# Nanobody mutations against a bacterial methyltransferase

The target is a bacterial class I SAM-dependent methyltransferase, or possibly one domain of it. Its binding site combines a helix, a strand and the loops beside them.

Target sequence: MKPTETGRLYDSIASWWNDQQCQSLAGIHFLDRAIRLCVNQRNALDAGCGSGGRMIAALEKAGFQVTGIDVSQAMIAYARTRHPDSHFMHVEVCAWQPQQQYDAIIAWDSLFHLPYAEQSHVIKKLCNALCGGGVILFTAGGIDGEITGQMCGKEFYYSSLAEEEYLKIMQENGCRCILMDRDQYPEEHVVFIGQKTNMRDTERG

Starting nanobody: QVQLVESGGGLVQAGGSLRLSCAASGFTVSDHYMYWYRQAPGKEREWVAAISYRKNQGEYADSVKGRFTISRDNAKNTVYLQMNSLKPEDTAVYYCYVNLRGEYWGQGTQVTVSA

Structure prediction before any mutation:
Amino acid sequence: MKPTETGRLYDSIASWWNDQQCQSLAGIHFLDRAIRLCVNQRNALDAGCGSGGRMIAALEKAGFQVTGIDVSQAMIAYARTRHPDSHFMHVEVCAWQPQQQYDAIIAWDSLFHLPYAEQSHVIKKLCNALCGGGVILFTAGGIDGEITGQMCGKEFYYSSLAEEEYLKIMQENGCRCILMDRDQYPEEHVVFIGQKTNMRDTERG
Amino acid sequence: QVQLVESGGGLVQAGGSLRLSCAASGFTVSDHYMYWYRQAPGKEREWVAAISYRKNQGEYADSVKGRFTISRDNAKNTVYLQMNSLKPEDTAVYYCYVNLRGEYWGQGTQVTVSA
């Protein structure tokens, strides 16, 4: 499934999604841990930010200037209304090129909608967009493959690499794994926290 | 049917201790990240402690680190929060929480710490 098709599916359920996320505390523990690990707290990226809410609010409270990107135009509209002091772009992460580096990158419940073939490239892109000492927090299915699932009466596409492959990509791109845990067993939902080592000469160029 | 039932709350003087329990049914606690949250009057609900299924190791909010210990007893399908050196600011309703493709909360147990 192409990212634009996923964006249209999320547009169709944006109101419902916005209501669910406003009241959810899922992932806040992991975000708090990621924020505490950051060496600096200046710029943050929320990749696949949806309608915003709890995660962006926590980043703003910690002092980050937040940039959110999402493929759903309806979600971006909600996010802009909710977070007037943050910057939002309607883009797909596969084609997006970072224009800066970040001290924190969050991709909560967004990357597993990517086409399988894009998983490796996007993780690499996000890891390379971190400042030294910066932290990435993302979720994935953790079992190699592709599936579809139902949400709100709609069929959604999901893909994932194996847990070990994510760890390999992170390590190859200067990110040490701090945490890899399944937070919603029996669901295939793995939380990763990685931290960029201080400046690698070859990656700073 | 997922259910979480907290117990062990009460009134205690500052410096005292309490042990909270969360009896779970409808799922196996050893297979999941399990959490304690709390909510003081007029405040937002905040996380307090978490225990990973993978490492069986507790994680804590800064405000309680060193004083509270989360643990579980897999045979009883129960999660615990041992609260030591209690302070008036620990006064809150304490909730057990799990996310199983949906967020499940217990009904909460009141902890009141008097000065």

All structures and binding effects described here are computed, not measured. Numbering runs sequentially along each chain rather than following an antibody scheme. Each step mutates the nanobody and is compared with the running best, initially the starting design.

## Arg101Ser

Does Arg101Ser favour or disfavour binding? It is predicted to do neither. In CDR3, arginine forms a salt bridge with the target's Glu187, and serine keeps the contact through a hydrogen bond. The positive charge therefore seems dispensable. The running best is unchanged.

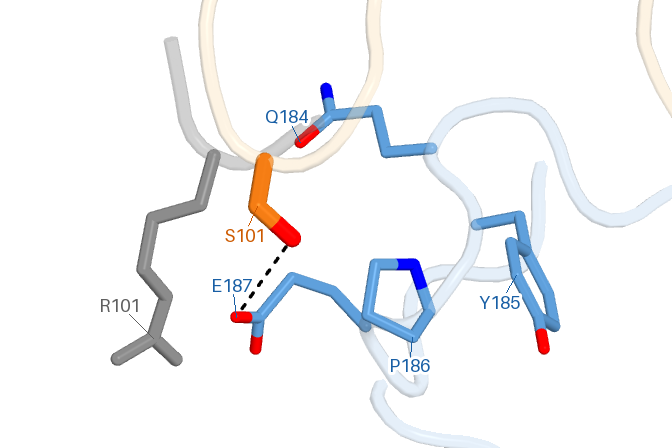
Arg101Ser near Gln184 and Glu187, with the old side chain gray, the new one orange and target residues blue. The close-ups each come from a single predicted structure, whose polar contacts are dashed; the text follows the consensus of the predictions, so the two can differ.

## Tyr33Glu

How does Tyr33Glu look for binding? Very poor: predicted binding deteriorates sharply. This CDR1 tyrosine rests against the target's Phe30, Asp181 and Asp183 and hydrogen-bonds to Asp181. The variant has no reliable pose, perhaps because glutamate removes the ring and brings negative charge to an acidic patch. Tyrosine stays.

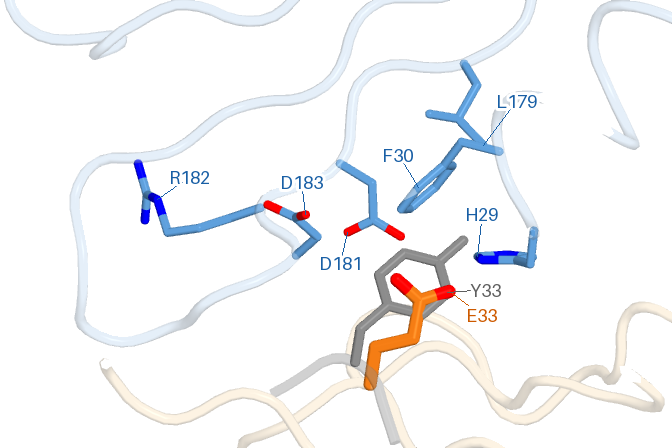
Tyr33Glu with target residues Phe30, Asp181 and Asp183.

## Ala50Gly

Does Ala50Gly reduce affinity for the target? Yes, predicted affinity falls steeply. The methyl group of this CDR2 alanine touches His29 on the target's helix, and without it the nanobody cannot be placed with confidence. Glycine may leave a gap or make the backbone too flexible. Alanine is retained.

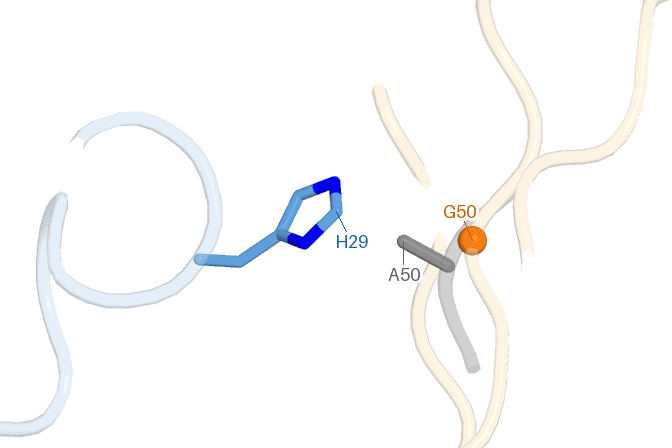
Ala50Gly beside the target's His29.

## Glu59Gln

Is Glu59Gln deleterious to binding? Yes, it is predicted to be severely so. This CDR2 glutamate hydrogen-bonds to the target's His29 and forms a salt bridge with Arg33. Glutamine is similar in shape but neutral, and it yields no dependable complex, suggesting that the basic helix needs a negative partner. The mutation is dropped.

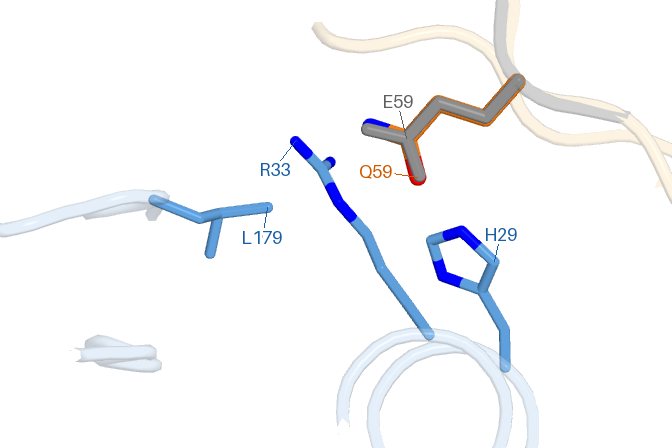
Glu59Gln laid onto the earlier design's pose, with target residues His29, Arg33 and Leu179.

## Asp31Asn

Could Asp31Asn give the nanobody a tighter hold? No, the modelled hold stays similar. Either side chain at this CDR1 position lies against the target's Tyr185. The backbones of the nanobody's Tyr53 and Arg54 gain hydrogen bonds to the target's Asp181, but Arg54 also nears the like-charged target residue Arg182. These shifts may cancel, and aspartate remains.

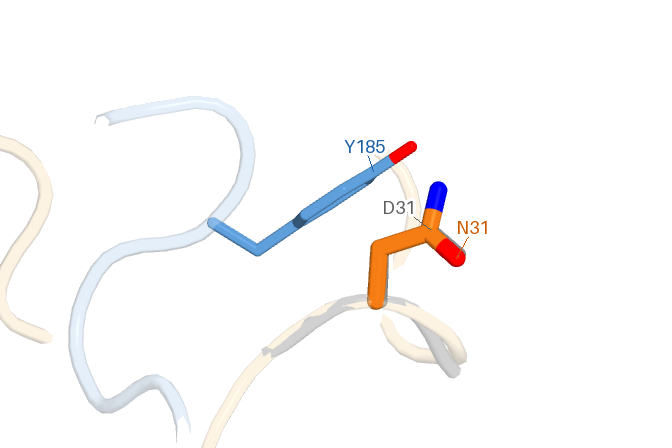
Asp31Asn next to the target's Tyr185.

## His32Tyr

What is the binding consequence of His32Tyr? Predicted binding is reduced. In CDR1, histidine nestles against the target's Tyr185 and hydrogen-bonds to its backbone. The variant's pose is uncertain, but the longer tyrosine probably cannot reproduce that bond in the same space. Histidine is kept.

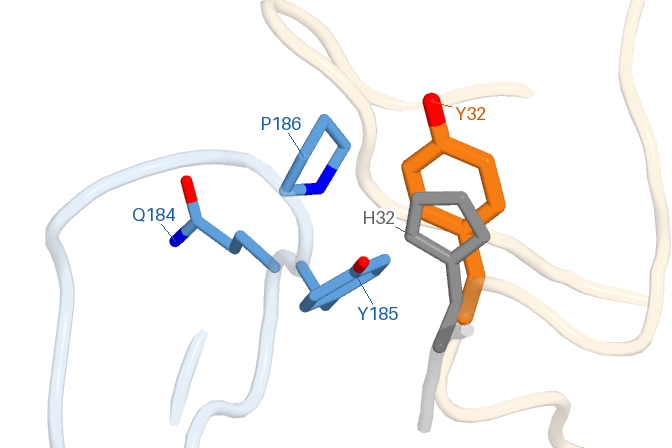
His32Tyr with target residues Gln184, Tyr185 and Pro186.

## Tyr33Leu

Does Tyr33Leu favour or disfavour binding? It is predicted to disfavour it strongly, and no trustworthy pose emerges. Leucine is hydrophobic but has neither a flat ring to meet the target's Phe30 nor a hydroxyl for Asp181. Since glutamate also fares badly, the loss of tyrosine's features seems to matter whatever the replacement's charge. Tyrosine stays again.

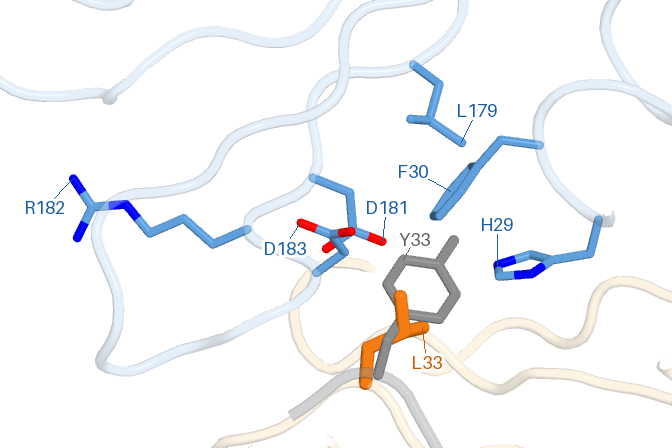
Tyr33Leu with target residues Phe30, Asp181 and Asp183.

## Tyr97Ala

How does Tyr97Ala look for binding? Poor: computed binding deteriorates. This tyrosine at the base of CDR3 only grazes the target's Leu25 and Ala26, yet the alanine variant has no clear placement. Such light contact does not explain the loss, so the ring may be supporting the nanobody's own structure. The mutation is set aside.

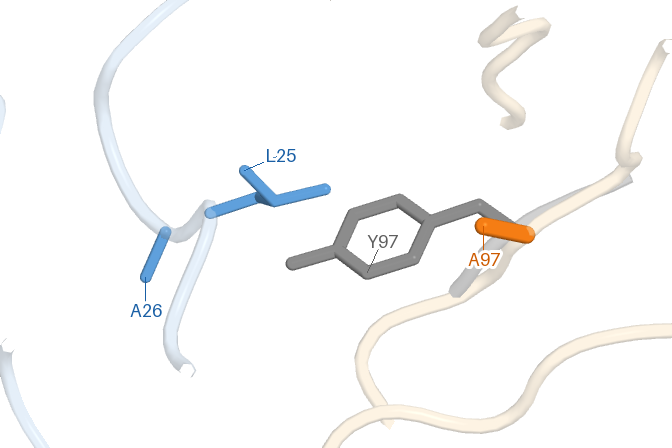
Tyr97Ala near the target's Leu25 and Ala26.

## Arg54Leu

Does Arg54Leu reduce affinity? Yes, the expected drop is large. From CDR2, arginine forms salt bridges with the target's Glu163 and Asp181 and hydrogen-bonds to the backbone of Met180. Leucine can supply neither charge nor hydrogen bonds, which plausibly explains why the variant finds no convincing pose. Arginine remains.

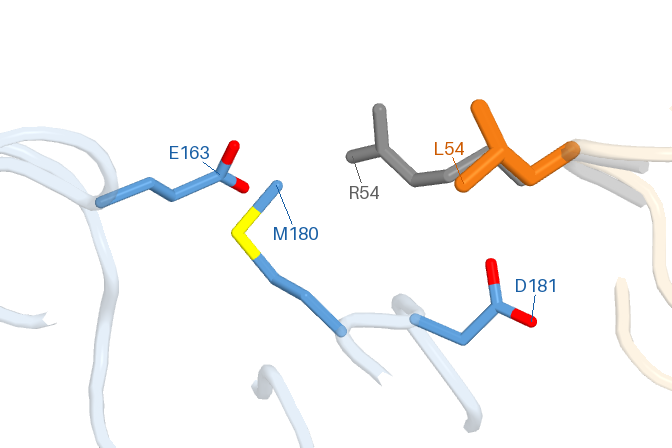
Arg54Leu laid onto the earlier design's pose, with target residues Glu163, Met180 and Asp181.

## Tyr97Arg

Is Tyr97Arg deleterious to binding? Yes, highly deleterious in the prediction, with no reliable complex. Arginine restores bulk but would put a charge near the target's nonpolar Leu25 and Ala26. Together with the alanine result, this suggests that the aromatic ring matters more than its faint target contacts imply. Tyrosine is retained.

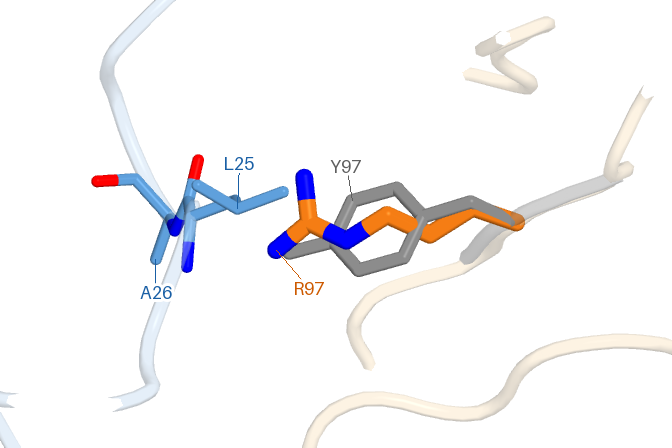
Tyr97Arg laid onto the earlier design's pose, near the target's Leu25 and Ala26.

## Arg54Tyr

Could Arg54Tyr tighten the hold? No, the predicted hold is much looser, and the pose is unresolved. Tyrosine can donate a hydrogen bond, but like leucine it cannot replace the salt bridges to the target's Glu163 and Asp181. Both results point to a need for positive charge, and the running best keeps arginine.

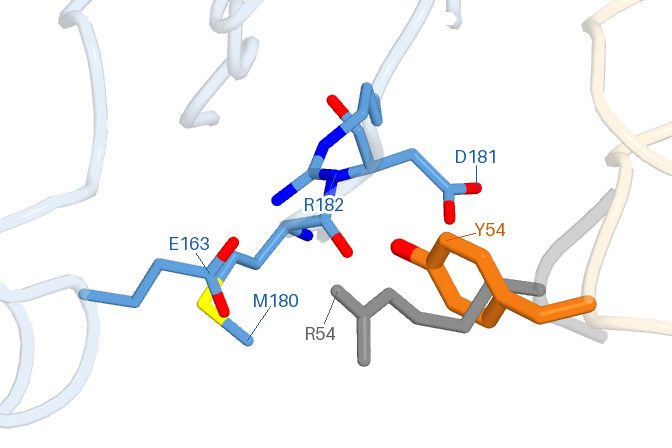
Arg54Tyr laid onto the earlier design's pose, with target residues Glu163, Met180, Asp181 and Arg182.

## Arg101Gly

What does Arg101Gly mean for binding? Predicted binding is greatly enhanced. The salt bridge to the target's Glu187 disappears, and glycine merely brushes Gln184 and Glu187, so these contacts do not explain the gain. Because the small serine brings no such benefit, glycine's backbone freedom may be what lets CDR3 settle against the target's loop. This variant becomes the running best.

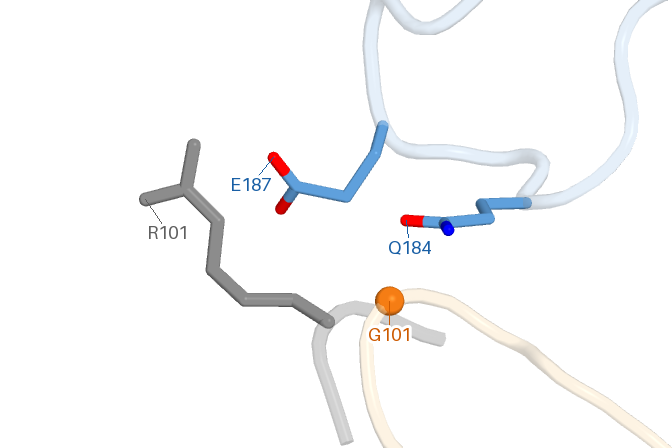
Arg101Gly beside the target's Gln184 and Glu187.

## Tyr35Phe

Does Tyr35Phe favour or disfavour binding? It is predicted to favour it. This CDR1 ring sits against the target's His29 with or without its hydroxyl, which may be a poor fit there. Elsewhere, the nanobody's Arg54 regains a hydrogen bond to the target's Met180 backbone, its Tyr33 loses contact with His29, and its Lys65 moves away from the like-charged target residue Arg36. Phe35 joins Gly101 in the running best.

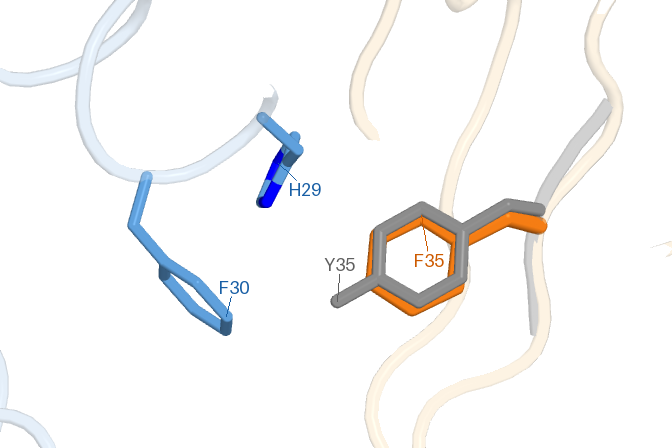
Tyr35Phe with target residues His29 and Phe30.

## Gly101His

How does Gly101His look for binding? Very poor: modelled binding deteriorates markedly. Glycine lies lightly against the target's Gln184 and Glu187, whereas histidine leaves the complex poorly defined. Glycine now outperforms large and small side chains alike, consistent with a loop that benefits from its flexibility. It is kept.

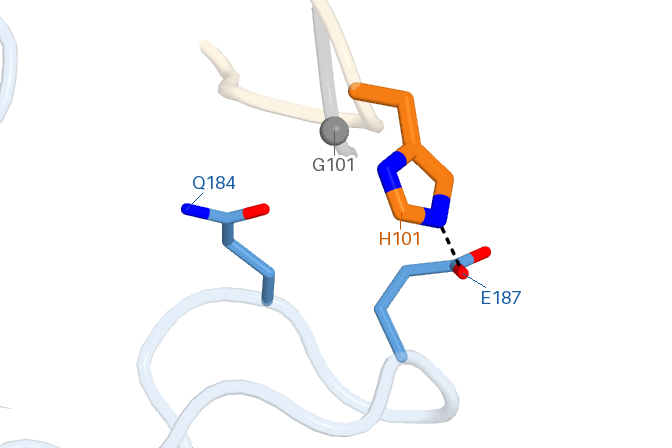
Gly101His beside the target's Gln184 and Glu187.

## Asn99His

Does Asn99His reduce affinity? Yes, computed affinity decreases greatly. Both residues at this CDR3 position touch the target's Gln184, but with histidine the nanobody's Glu103 loses contact with the target's Ala26. The bulkier ring may shift CDR3, though the visible change is small for so large an effect. Asparagine stays.

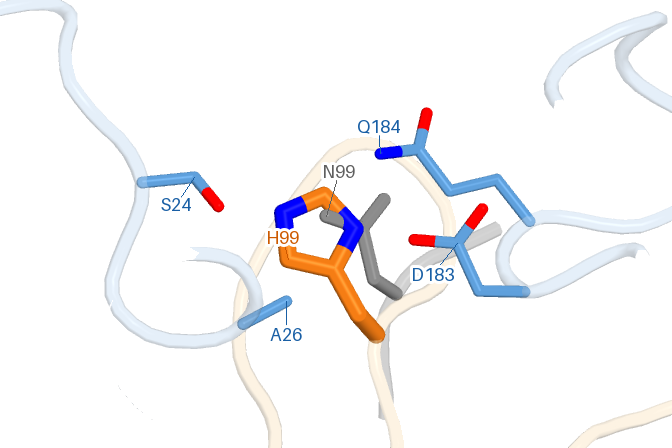
Asn99His with target residues Ser24, Ala26, Asp183 and Gln184.

## Tyr53Ser

Is Tyr53Ser deleterious to binding? Yes, the predicted harm is large. Serine preserves this CDR2 position's hydrogen bonds to the target's Asp181 and Arg182 backbone, but loses the ring's close fit against both residues.

Other nanobody residues lose hydrogen bonds to the same strand: Asp31 to Arg182, Tyr33 to Asp181 and Arg54 to Met180. Its Lys65 also nears the target's Arg36, and a salt bridge gained between Arg54 and the target's Glu163 does not compensate. The ring appears to steady the surrounding network, and it is retained.

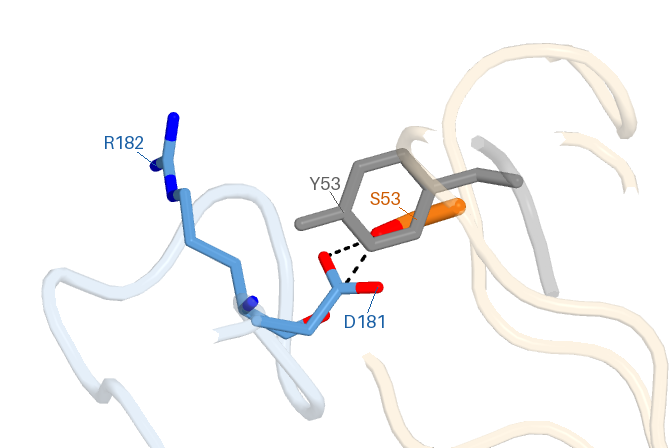
Tyr53Ser with the target's Asp181 and Arg182.

## Leu100Val

Could Leu100Val give a tighter hold? No, a looser one is expected. This CDR3 leucine skims the target's loop from Gln184 to Glu187, and the shorter valine no longer reaches Glu187. That slight contact may not be the whole explanation, since valine's branching near the backbone could also constrain CDR3. Leucine remains.

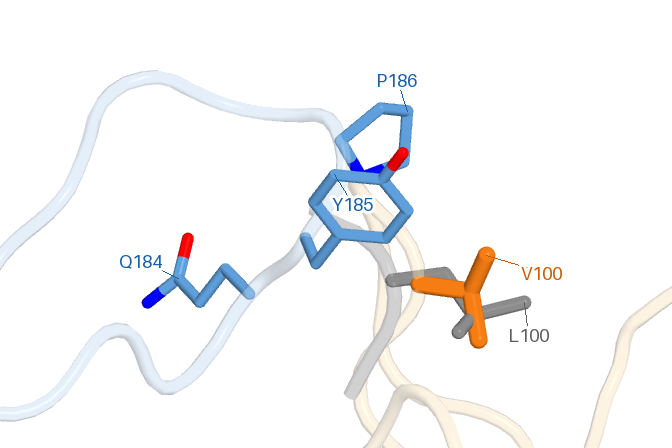
Leu100Val with target residues Gln184, Tyr185 and Pro186.

## Glu59Asp

What is the binding consequence of Glu59Asp? Predicted binding is enhanced. Aspartate keeps the hydrogen bond to the target's His29 but trades contact with Arg33 for a salt bridge to Arg36, while the nanobody's Asp62 loses its own bridge to Arg36. Unlike glutamine, aspartate preserves the negative charge, and its shorter reach may suit the helix better. It enters the running best.

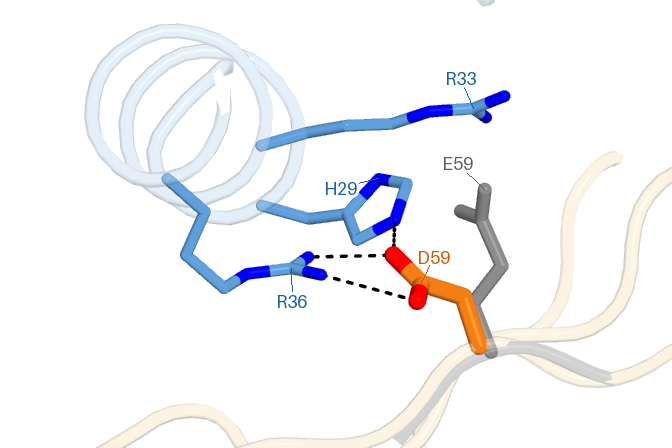
Glu59Asp with target residues His29, Arg33 and Arg36.

## The resulting design

The best design overall is Tyr35Phe/Glu59Asp/Arg101Gly. It is predicted to bind far better than the starting nanobody, and its interface is modelled with confidence.

Final sequence: QVQLVESGGGLVQAGGSLRLSCAASGFTVSDHYMFWYRQAPGKEREWVAAISYRKNQGDYADSVKGRFTISRDNAKNTVYLQMNSLKPEDTAVYYCYVNLGGEYWGQGTQVTVSA

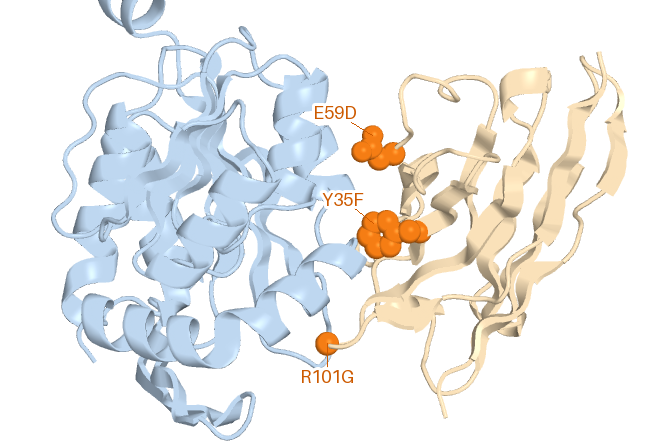
The whole final complex, with the target pale blue, the nanobody pale orange and side chains that differ from the start as orange spheres.

## What this target wants from a binder

Along the target's strand, the predictions favour aromatic rings combined with polar bonds. The nanobody's Tyr33 and Tyr53 surround the target's Asp181, while Arg54 supplies its positive partner. At the target's helix, they favour a snug, largely nonpolar surface around His29, made by the nanobody's Phe35, Trp47 and Ala50, with an acid at position 59, preferably aspartate.

Against the target's loop from Gln184 to Glu187, the preferred nanobody residues are His32, Asn99, Leu100 and Gly101, whose backbone hydrogen-bonds to that of Gln184 in the final model. Nanobody position 31 accepts aspartate or asparagine. The target's Leu25 meets the nanobody's Tyr37, Arg45, Glu103 and Trp105, although these positions, like Trp47, are untested.

The predictions argue against neutralising nanobody positions 54 or 59, removing the rings at 33, 53 or 97, trimming 50 or 100, and adding bulk at 32, 99 or 101.